# Substitutions in a minibinder against a Streptosporangiaceae ATP-binding protein

The target was an ATP-binding protein from Streptosporangiaceae: MMTLVSSLLTLEFELNSITRARHLVTESAREAGLDGTALEDFVLAVHEALTNAARYGMPPCGVAMWREPGCLICEVSDSGPGIPEEALRPGYPRTRLDFGGRGLWLMDRLAEREVRTGPDGTVLVLRKRFP

The starting design was a minibinder of 67 residues: MSPEEEVRRLRDMLAAAAEIADPQERRDRYLDIFDEAYLRLDARGGNSERIRRIADEAKAEAARRRQ

Predicted starting complex, target first:
Amino acid sequence: MMTLVSSLLTLEFELNSITRARHLVTESAREAGLDGTALEDFVLAVHEALTNAARYGMPPCGVAMWREPGCLICEVSDSGPGIPEEALRPGYPRTRLDFGGRGLWLMDRLAEREVRTGPDGTVLVLRKRFP
Amino acid sequence: MSPEEEVRRLRDMLAAAAEIADPQERRDRYLDIFDEAYLRLDARGGNSERIRRIADEAKAEAARRRQ
């Protein structure tokens, strides 16, 4: 018997569909109960993740969203060669996660972030606790 | 569309977004503009400082907190 995990959203995307992906993330997050400033911050953090994956990663890129007790999870993935360890340190100015010089910093301020990266790709996990 | 027309269109979108009264709608519109500008910049291989500046402006406006 296989245990199925229901997702709120699962979508592949590329640069030309980031706007649609962001709107779907926003709608799904709102339906899951996120609102106000928490919703706005989460969407900004996810948007940075979507942009970084599409610009600096390699296809296929994906976004998935689901609930866990007390929090909303969004996972953004790409199939690129991964992120060097030094680029994950705060303040590293030229990371692929640092679009416009502030992407990685912004994600840390707006949501809890975990990065899993390796030769098969990068998965960036964003968590937002419900108020 | 010429590069000049592209820049003018994007600037017109910025001006229209500034007139939106609802803060959340305005924020979403600026993110839409950022996404469009970035797509155009990518299509040019990153070789348009004018489009880059528009993208940066749209992102800054989307992140701006109202006073």
């Amino acid at each position: 018997m296989m245990t199925l995990v229901s997702s709120l959203l699962t979508l592949e995307f590329e640069l030309n569909s980031i706007t649609r992906a962001r709107h779907l993330v926003t709608e799904s997050a709102r339906e899951a109960g996120l609102d106000g400033t928490a919703l706005e911050d989460f969407v900004l953090a996810v948007h940075e993740a979507l942009t970084n994956a599409a610009r600096y990663g390699m296809p296929p890129c994906g976004v998935a969203m689901w609930r866990e007790p007390g929090c909303l999870i969004c996972e953004v993935s790409d199939s690129g060669p991964g992120i060097p360890e030094e680029a994950l340190r705060p303040g590293y100015p030229r990371t692929r996660l640092d679009f416009g010089g502030r992407g990685l910093w912004l994600m840390d301020r707006l949501a809890e972030r975990e990065v899993r990266t390796g030769p098969d790709g990068t998965v960036l996990v964003l968590r937002k606790r419900f108020p | 569309m010429s590069p000049e027309e592209e820049v003018r269109r994007l600037r017109d979108m910025l001006a229209a977004a500034a007139e939106i009264a609802d803060p959340q709608e305005r924020r979403d519109r600026y993110l839409d503009i950022f996404d469009e500008a970035y797509l155009r910049l990518d299509a040019r291989g990153g070789n348009s400082e004018r489009i880059r500046r528009i993208a940066d402006e749209a992102k800054a406006e989307a992140a701006r907190r109202r006073q």

The structures and binding outcomes that follow were all computed, not measured.

Picture a mostly helical site on the target, mixing polar residues such as Thr19, Arg22, His23, Glu40 and His47 with the nonpolar Leu15, Leu44 and Phe99. The binder laid its second helix across this surface, while Lys59, on its third helix, paired with target Glu48. Each trial was made from, and compared with, the best design so far, which I'll call the incumbent.

1. Introducing D32W brought a steep decline in predicted binding. Asp32, on the binder's second helix, had formed a salt bridge with target Arg22 and a hydrogen bond with His23. With tryptophan there, the binder could not be placed reliably, perhaps because a bulky, neutral ring could not replace those polar interactions.

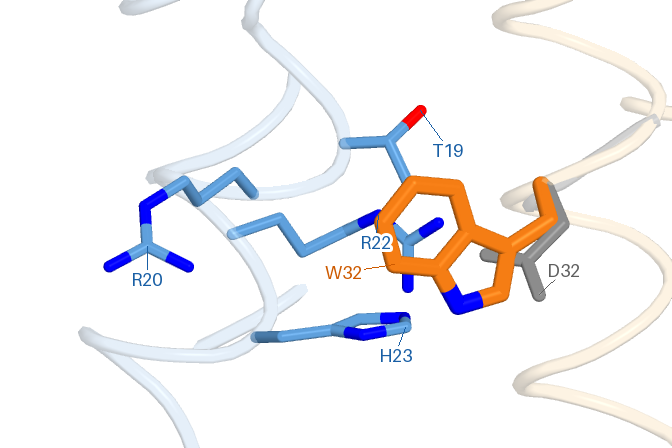
D32W is overlaid on the earlier pose, with the old side chain gray, the new one orange, and target Thr19, Arg20, Arg22 and His23 blue. Here and below, any dashes link polar atoms that lie close in one sampled model; a bond that most other predictions lack is treated as absent in the text.

2. Here was the story with Y38I: it was predicted to bind far worse. Further along that helix, Tyr38 had rested against target Leu15, Arg55 and Phe99. The variant had no dependable binding position, and I would infer that isoleucine lacked the reach and flat face of the ring.

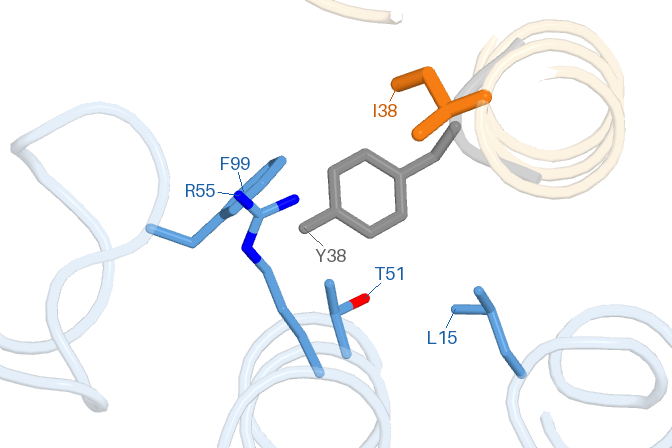
Y38I is overlaid on the earlier pose beside target Leu15, Thr51, Arg55 and Phe99.

3. The D35Q variant was expected to bind much less strongly. In the middle of the binder's contact helix, Asp35 had hydrogen-bonded to target Thr19 and His47 and formed a salt bridge with Arg22. Glutamine can hydrogen-bond too, but it is longer and uncharged, which may be why no convincing complex emerged.

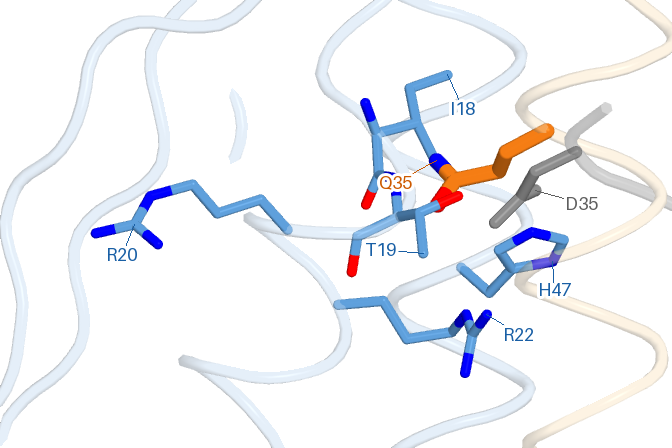
D35Q is overlaid on the earlier pose near target Thr19, Arg22 and His47.

4. With L39I, what we got was a large drop in modelled binding. The binder's Leu39 had nestled against Leu15 and Asn16 in a target loop, and the variant's placement was uncertain. Isoleucine is just as large but branches nearer the backbone, so shape apparently mattered here.

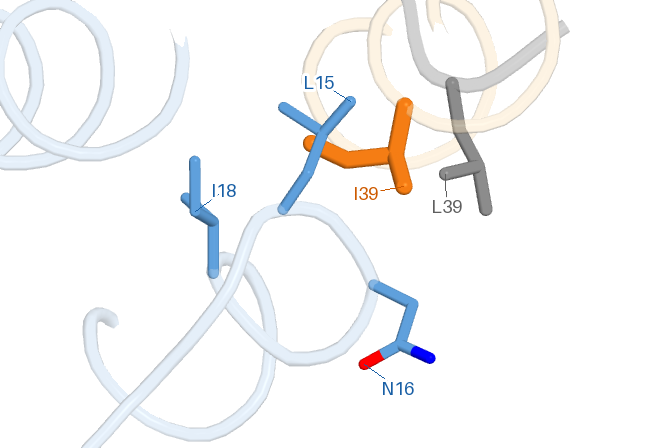
L39I is overlaid on the earlier pose beside target Leu15, Asn16 and Ile18.

5. As for D32G, it bound far worse in the prediction. Glycine removed the side chain that had engaged target Arg22 and His23, and no reliable arrangement remained. Since large and tiny replacements both fared badly, the missing carboxylate was a plausible common cause, although glycine can also loosen a helix.

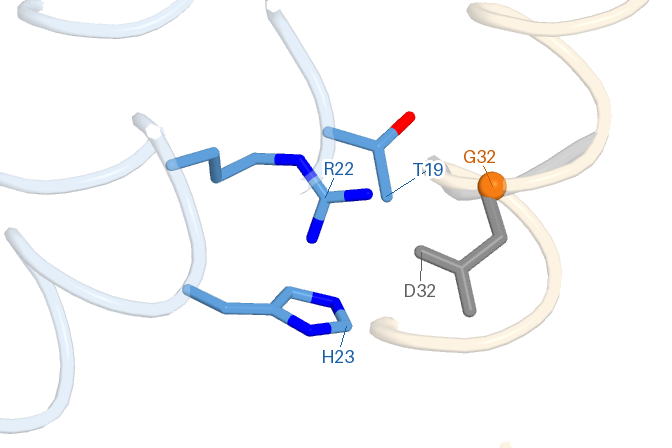
D32G is overlaid on the earlier pose near target Thr19, Arg22 and His23.

6. The F34T variant was predicted to bind much more strongly, and it replaced the starting design as the incumbent. Phe34, on the binder's second helix, had lain against target His47 and Phe99. Threonine kept only His47, and the binder's Tyr38 also lost touch with target Leu15. Those losses did not explain the gain.

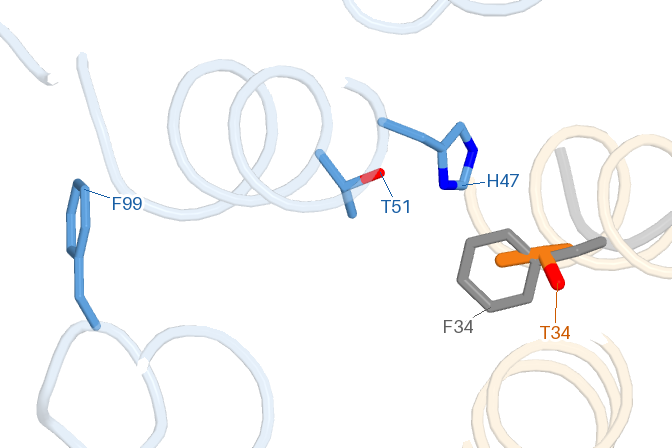
F34T is shown with target His47, Thr51 and Phe99.

7. Introducing D35K gave a sharp fall in computed binding. The binder's Asp35 had sat against target Ile18 and Thr19 while keeping its polar links to Thr19, Arg22 and His47. The lysine variant could not be positioned with confidence, and a positive charge presumably sat poorly beside that arginine.

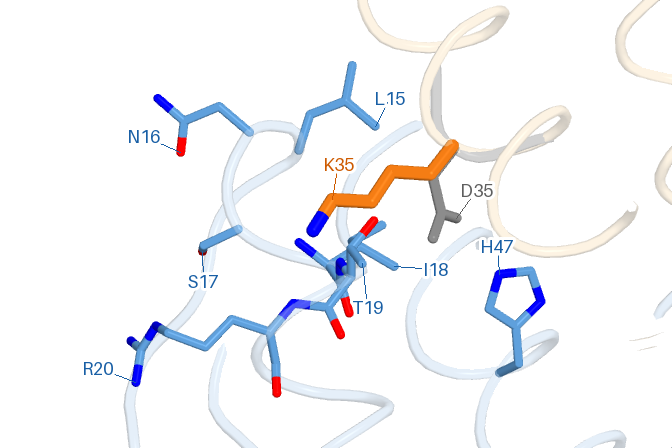
D35K is overlaid on the earlier pose near target Ile18, Thr19 and His47.

8. Here was the story with R27F: it was predicted to bind better. Arg27, early in the binder's second helix, had touched target Glu40 and Leu44 and formed a salt bridge with the glutamate. Phenylalanine gave up the bridge, kept both neighbours and added Val43, suggesting that this patch rewarded nonpolar coverage. The incumbent now carried R27F and F34T.

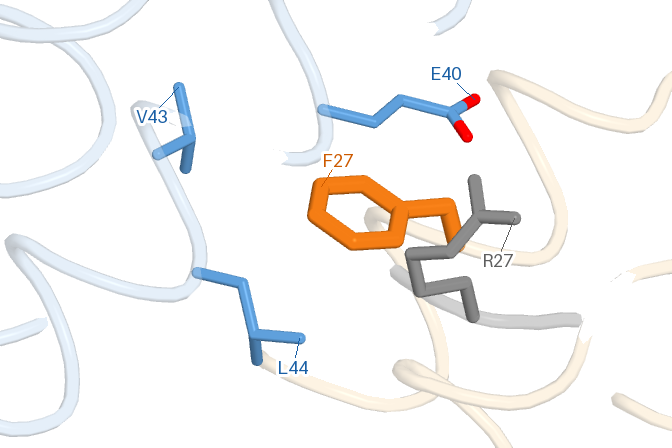
R27F is shown with target Glu40, Val43 and Leu44.

9. The variant combining F27N, T34Q and Y38I was expected to bind much less strongly. The binder's Phe27 had covered target Glu40, Val43 and Leu44, its Thr34 had met His47, and its Tyr38 had leaned on Thr51 and Arg55. No trustworthy complex came out. Y38I had been costly alone, but its share here could not be separated.

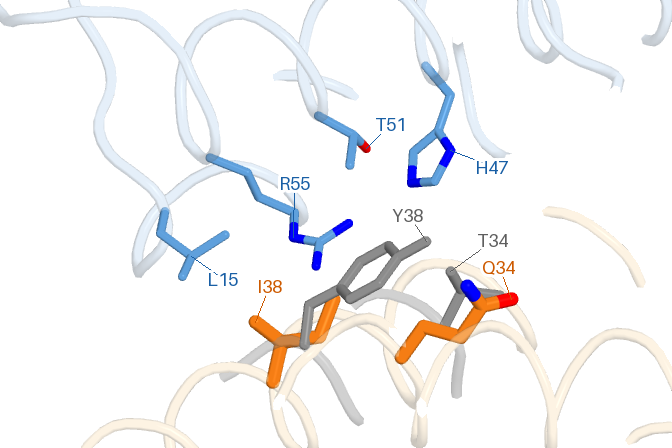
Y38I and T34Q are overlaid on the earlier pose beside target Leu15, His47, Thr51 and Arg55.

10. With D32L, we got a decline in predicted binding. Leucine only grazed target Thr19 and Arg22, where aspartate had bonded to Arg22 and His23. Nearby, the binder's Thr34 traded packing for a hydrogen bond with target His47, and its Asp35 lost its bond to that histidine. Again, the carboxylate at position 32 seemed to be missed.

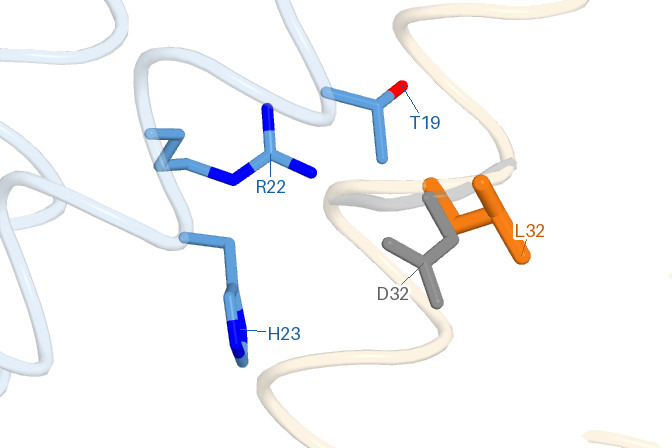
D32L is shown with target Thr19, Arg22 and His23.

11. As for D28T, T34F and I51L together, the variant was modelled to bind better and became the incumbent. The binder's Asp28 had only brushed target Arg22, whereas Thr28 settled against His23. The restored Phe34 met target His47, as threonine had, and position 51, on the third helix, had no lasting target contact before or after. The binder also shifted, gaining hydrogen bonds from its Gln24 to target Arg30 and Asp35, and a backbone hydrogen bond between its Leu31 and target Arg22. That new seating may have helped, but no single substitution could take the credit.

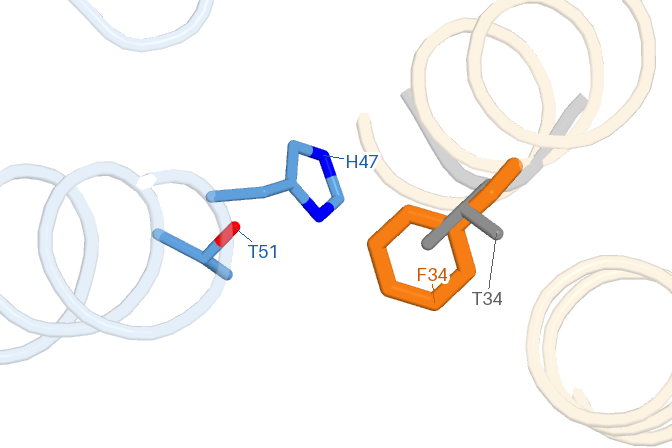
T34F is shown with target His47 and Thr51.

12. The variant with D35L, D42F and R65H was predicted to bind far less strongly. The binder's Asp35 had linked target Thr19, Arg22 and His47, its Asp42 had touched Leu15, and Arg65 in its tail had paired with target Asp41. The variant's position was unresolved. Earlier trials made the loss of Asp35 a likely contributor.

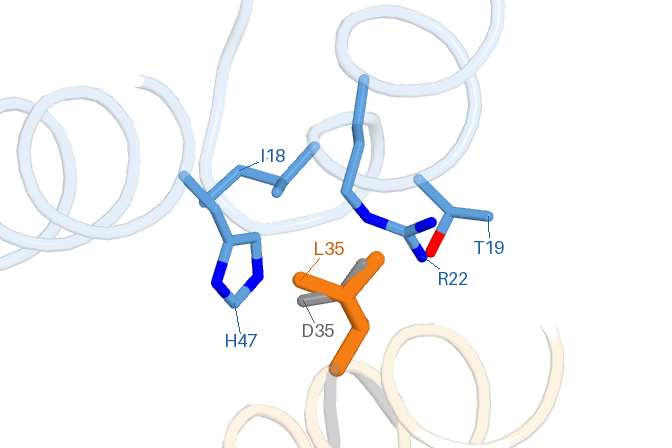
D35L is overlaid on the earlier pose near target Ile18, Thr19, Arg22 and His47.

13. Introducing P3E produced essentially no shift in predicted binding, so the incumbent stayed. Neither proline nor glutamate at this spot on the binder's first helix made steady contact with the target. The binder's Tyr38 lost its contact with target Thr51, at no apparent cost.

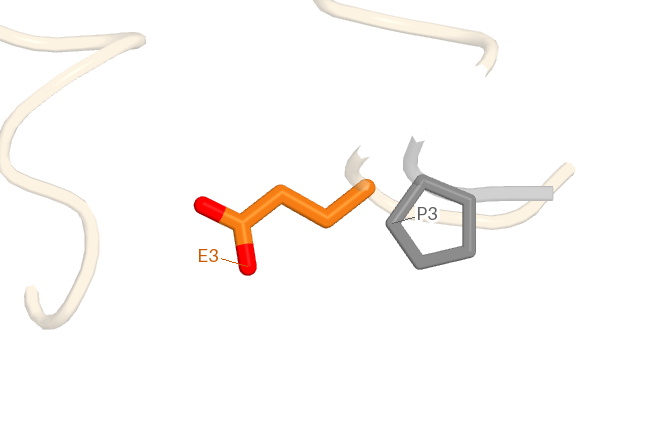
P3E is shown with no target residue close enough to draw.

14. Here was the story with D32W, Y38E and D42V: computed binding was far worse. The binder's Asp32 had engaged target Arg22 and His23, and its Asp42 had touched Leu15. Its Tyr38 had spanned target Leu15, Thr51 and Arg55, hydrogen-bonding to the arginine. Glutamate could in principle pair with that arginine, but no credible placement emerged, and D32W had already been damaging alone.

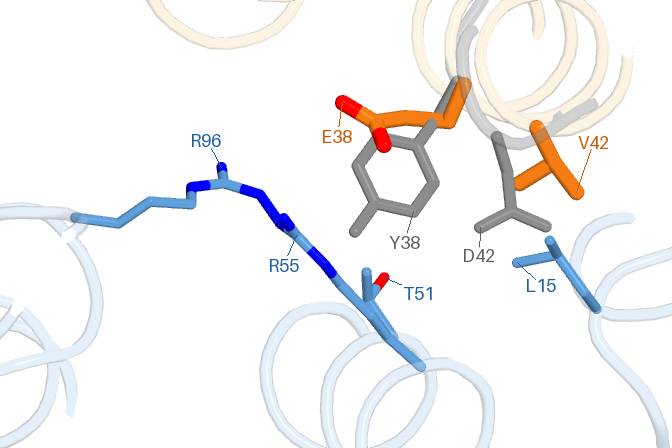
Y38E and D42V are overlaid on the earlier pose beside target Leu15, Thr51, Arg55 and Arg96.

15. The variant with F34L, D35L and L39V was expected to bind much less strongly. The original side chains had engaged the target around His47, Thr19, Arg22, Leu15 and Asn16. Now the binder sat differently: its Leu34 skimmed target Leu44, its Leu35 met Arg94, Arg102 and Trp105, and its Val39 met Arg94 and Trp105. These new contacts apparently made up for little of what was lost.

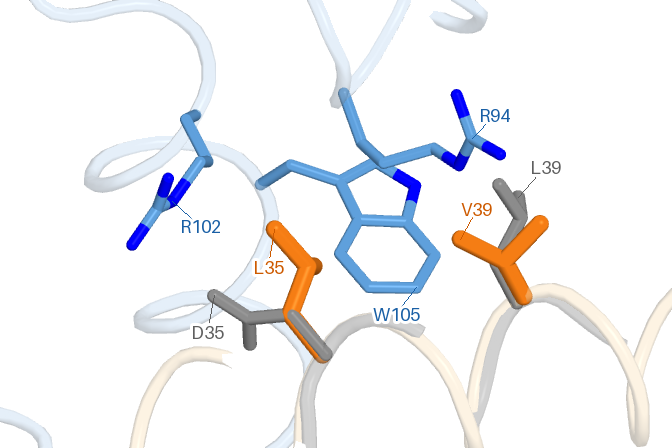
D35L and L39V are shown near target Arg94, Arg102 and Trp105, with the earlier binder laid onto the variant's pose.

16. With F27G, D35S and Y38W, we got a large decline in modelled binding. The substitutions removed the ring on target Val43 and Leu44, took away a charge facing Arg22, and enlarged the ring beside Arg55. Any of these might have hurt, and there was no reliable structure to help tell them apart.

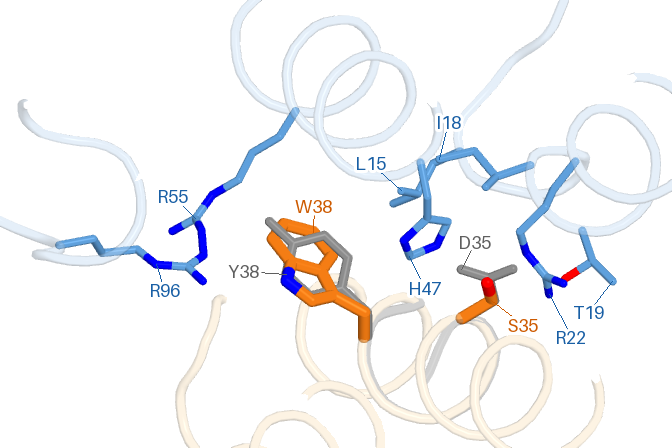
Y38W and D35S are overlaid on the earlier pose near target Leu15, Thr19, Arg22, His47 and Arg55.

The best design overall came from trial 11. It differed from the start by R27F, D28T and I51L, and was predicted to bind far better.

Its sequence was: MSPEEEVRRLRDMLAAAAEIADPQERFTRYLDIFDEAYLRLDARGGNSERLRRIADEAKAEAARRRQ

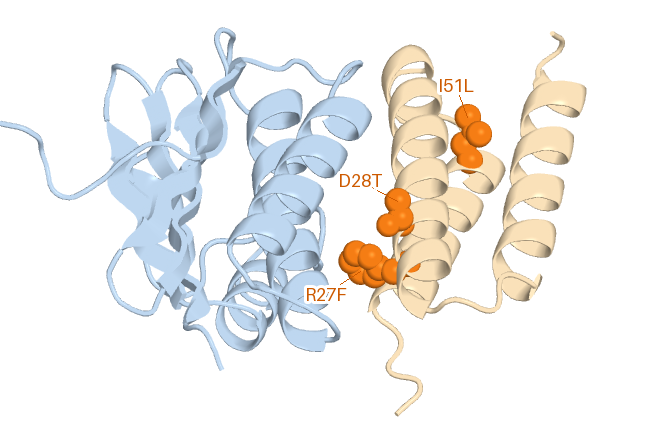
The final complex shows the target in pale blue and the binder in pale orange, with side chains that differ from the start as orange spheres.

So what did this target want? The predictions favored a binder helix with aspartates at 32 and 35, facing target Thr19, Arg22, His23 and His47. On one side of that polar centre, they favored phenylalanine at 27 over target Val43 and Leu44. On the other, they favored tyrosine at 38 against target Arg55 and leucine at 39 against the Leu15 loop.

Binder position 34 was less clear-cut: threonine did far better as a lone substitution, yet the best design carried phenylalanine. Thr28 and Leu51 were supported only as part of a combination. What the predictions discouraged was removing either central negative charge, or putting isoleucine at 38 or 39, even where the swap looked conservative.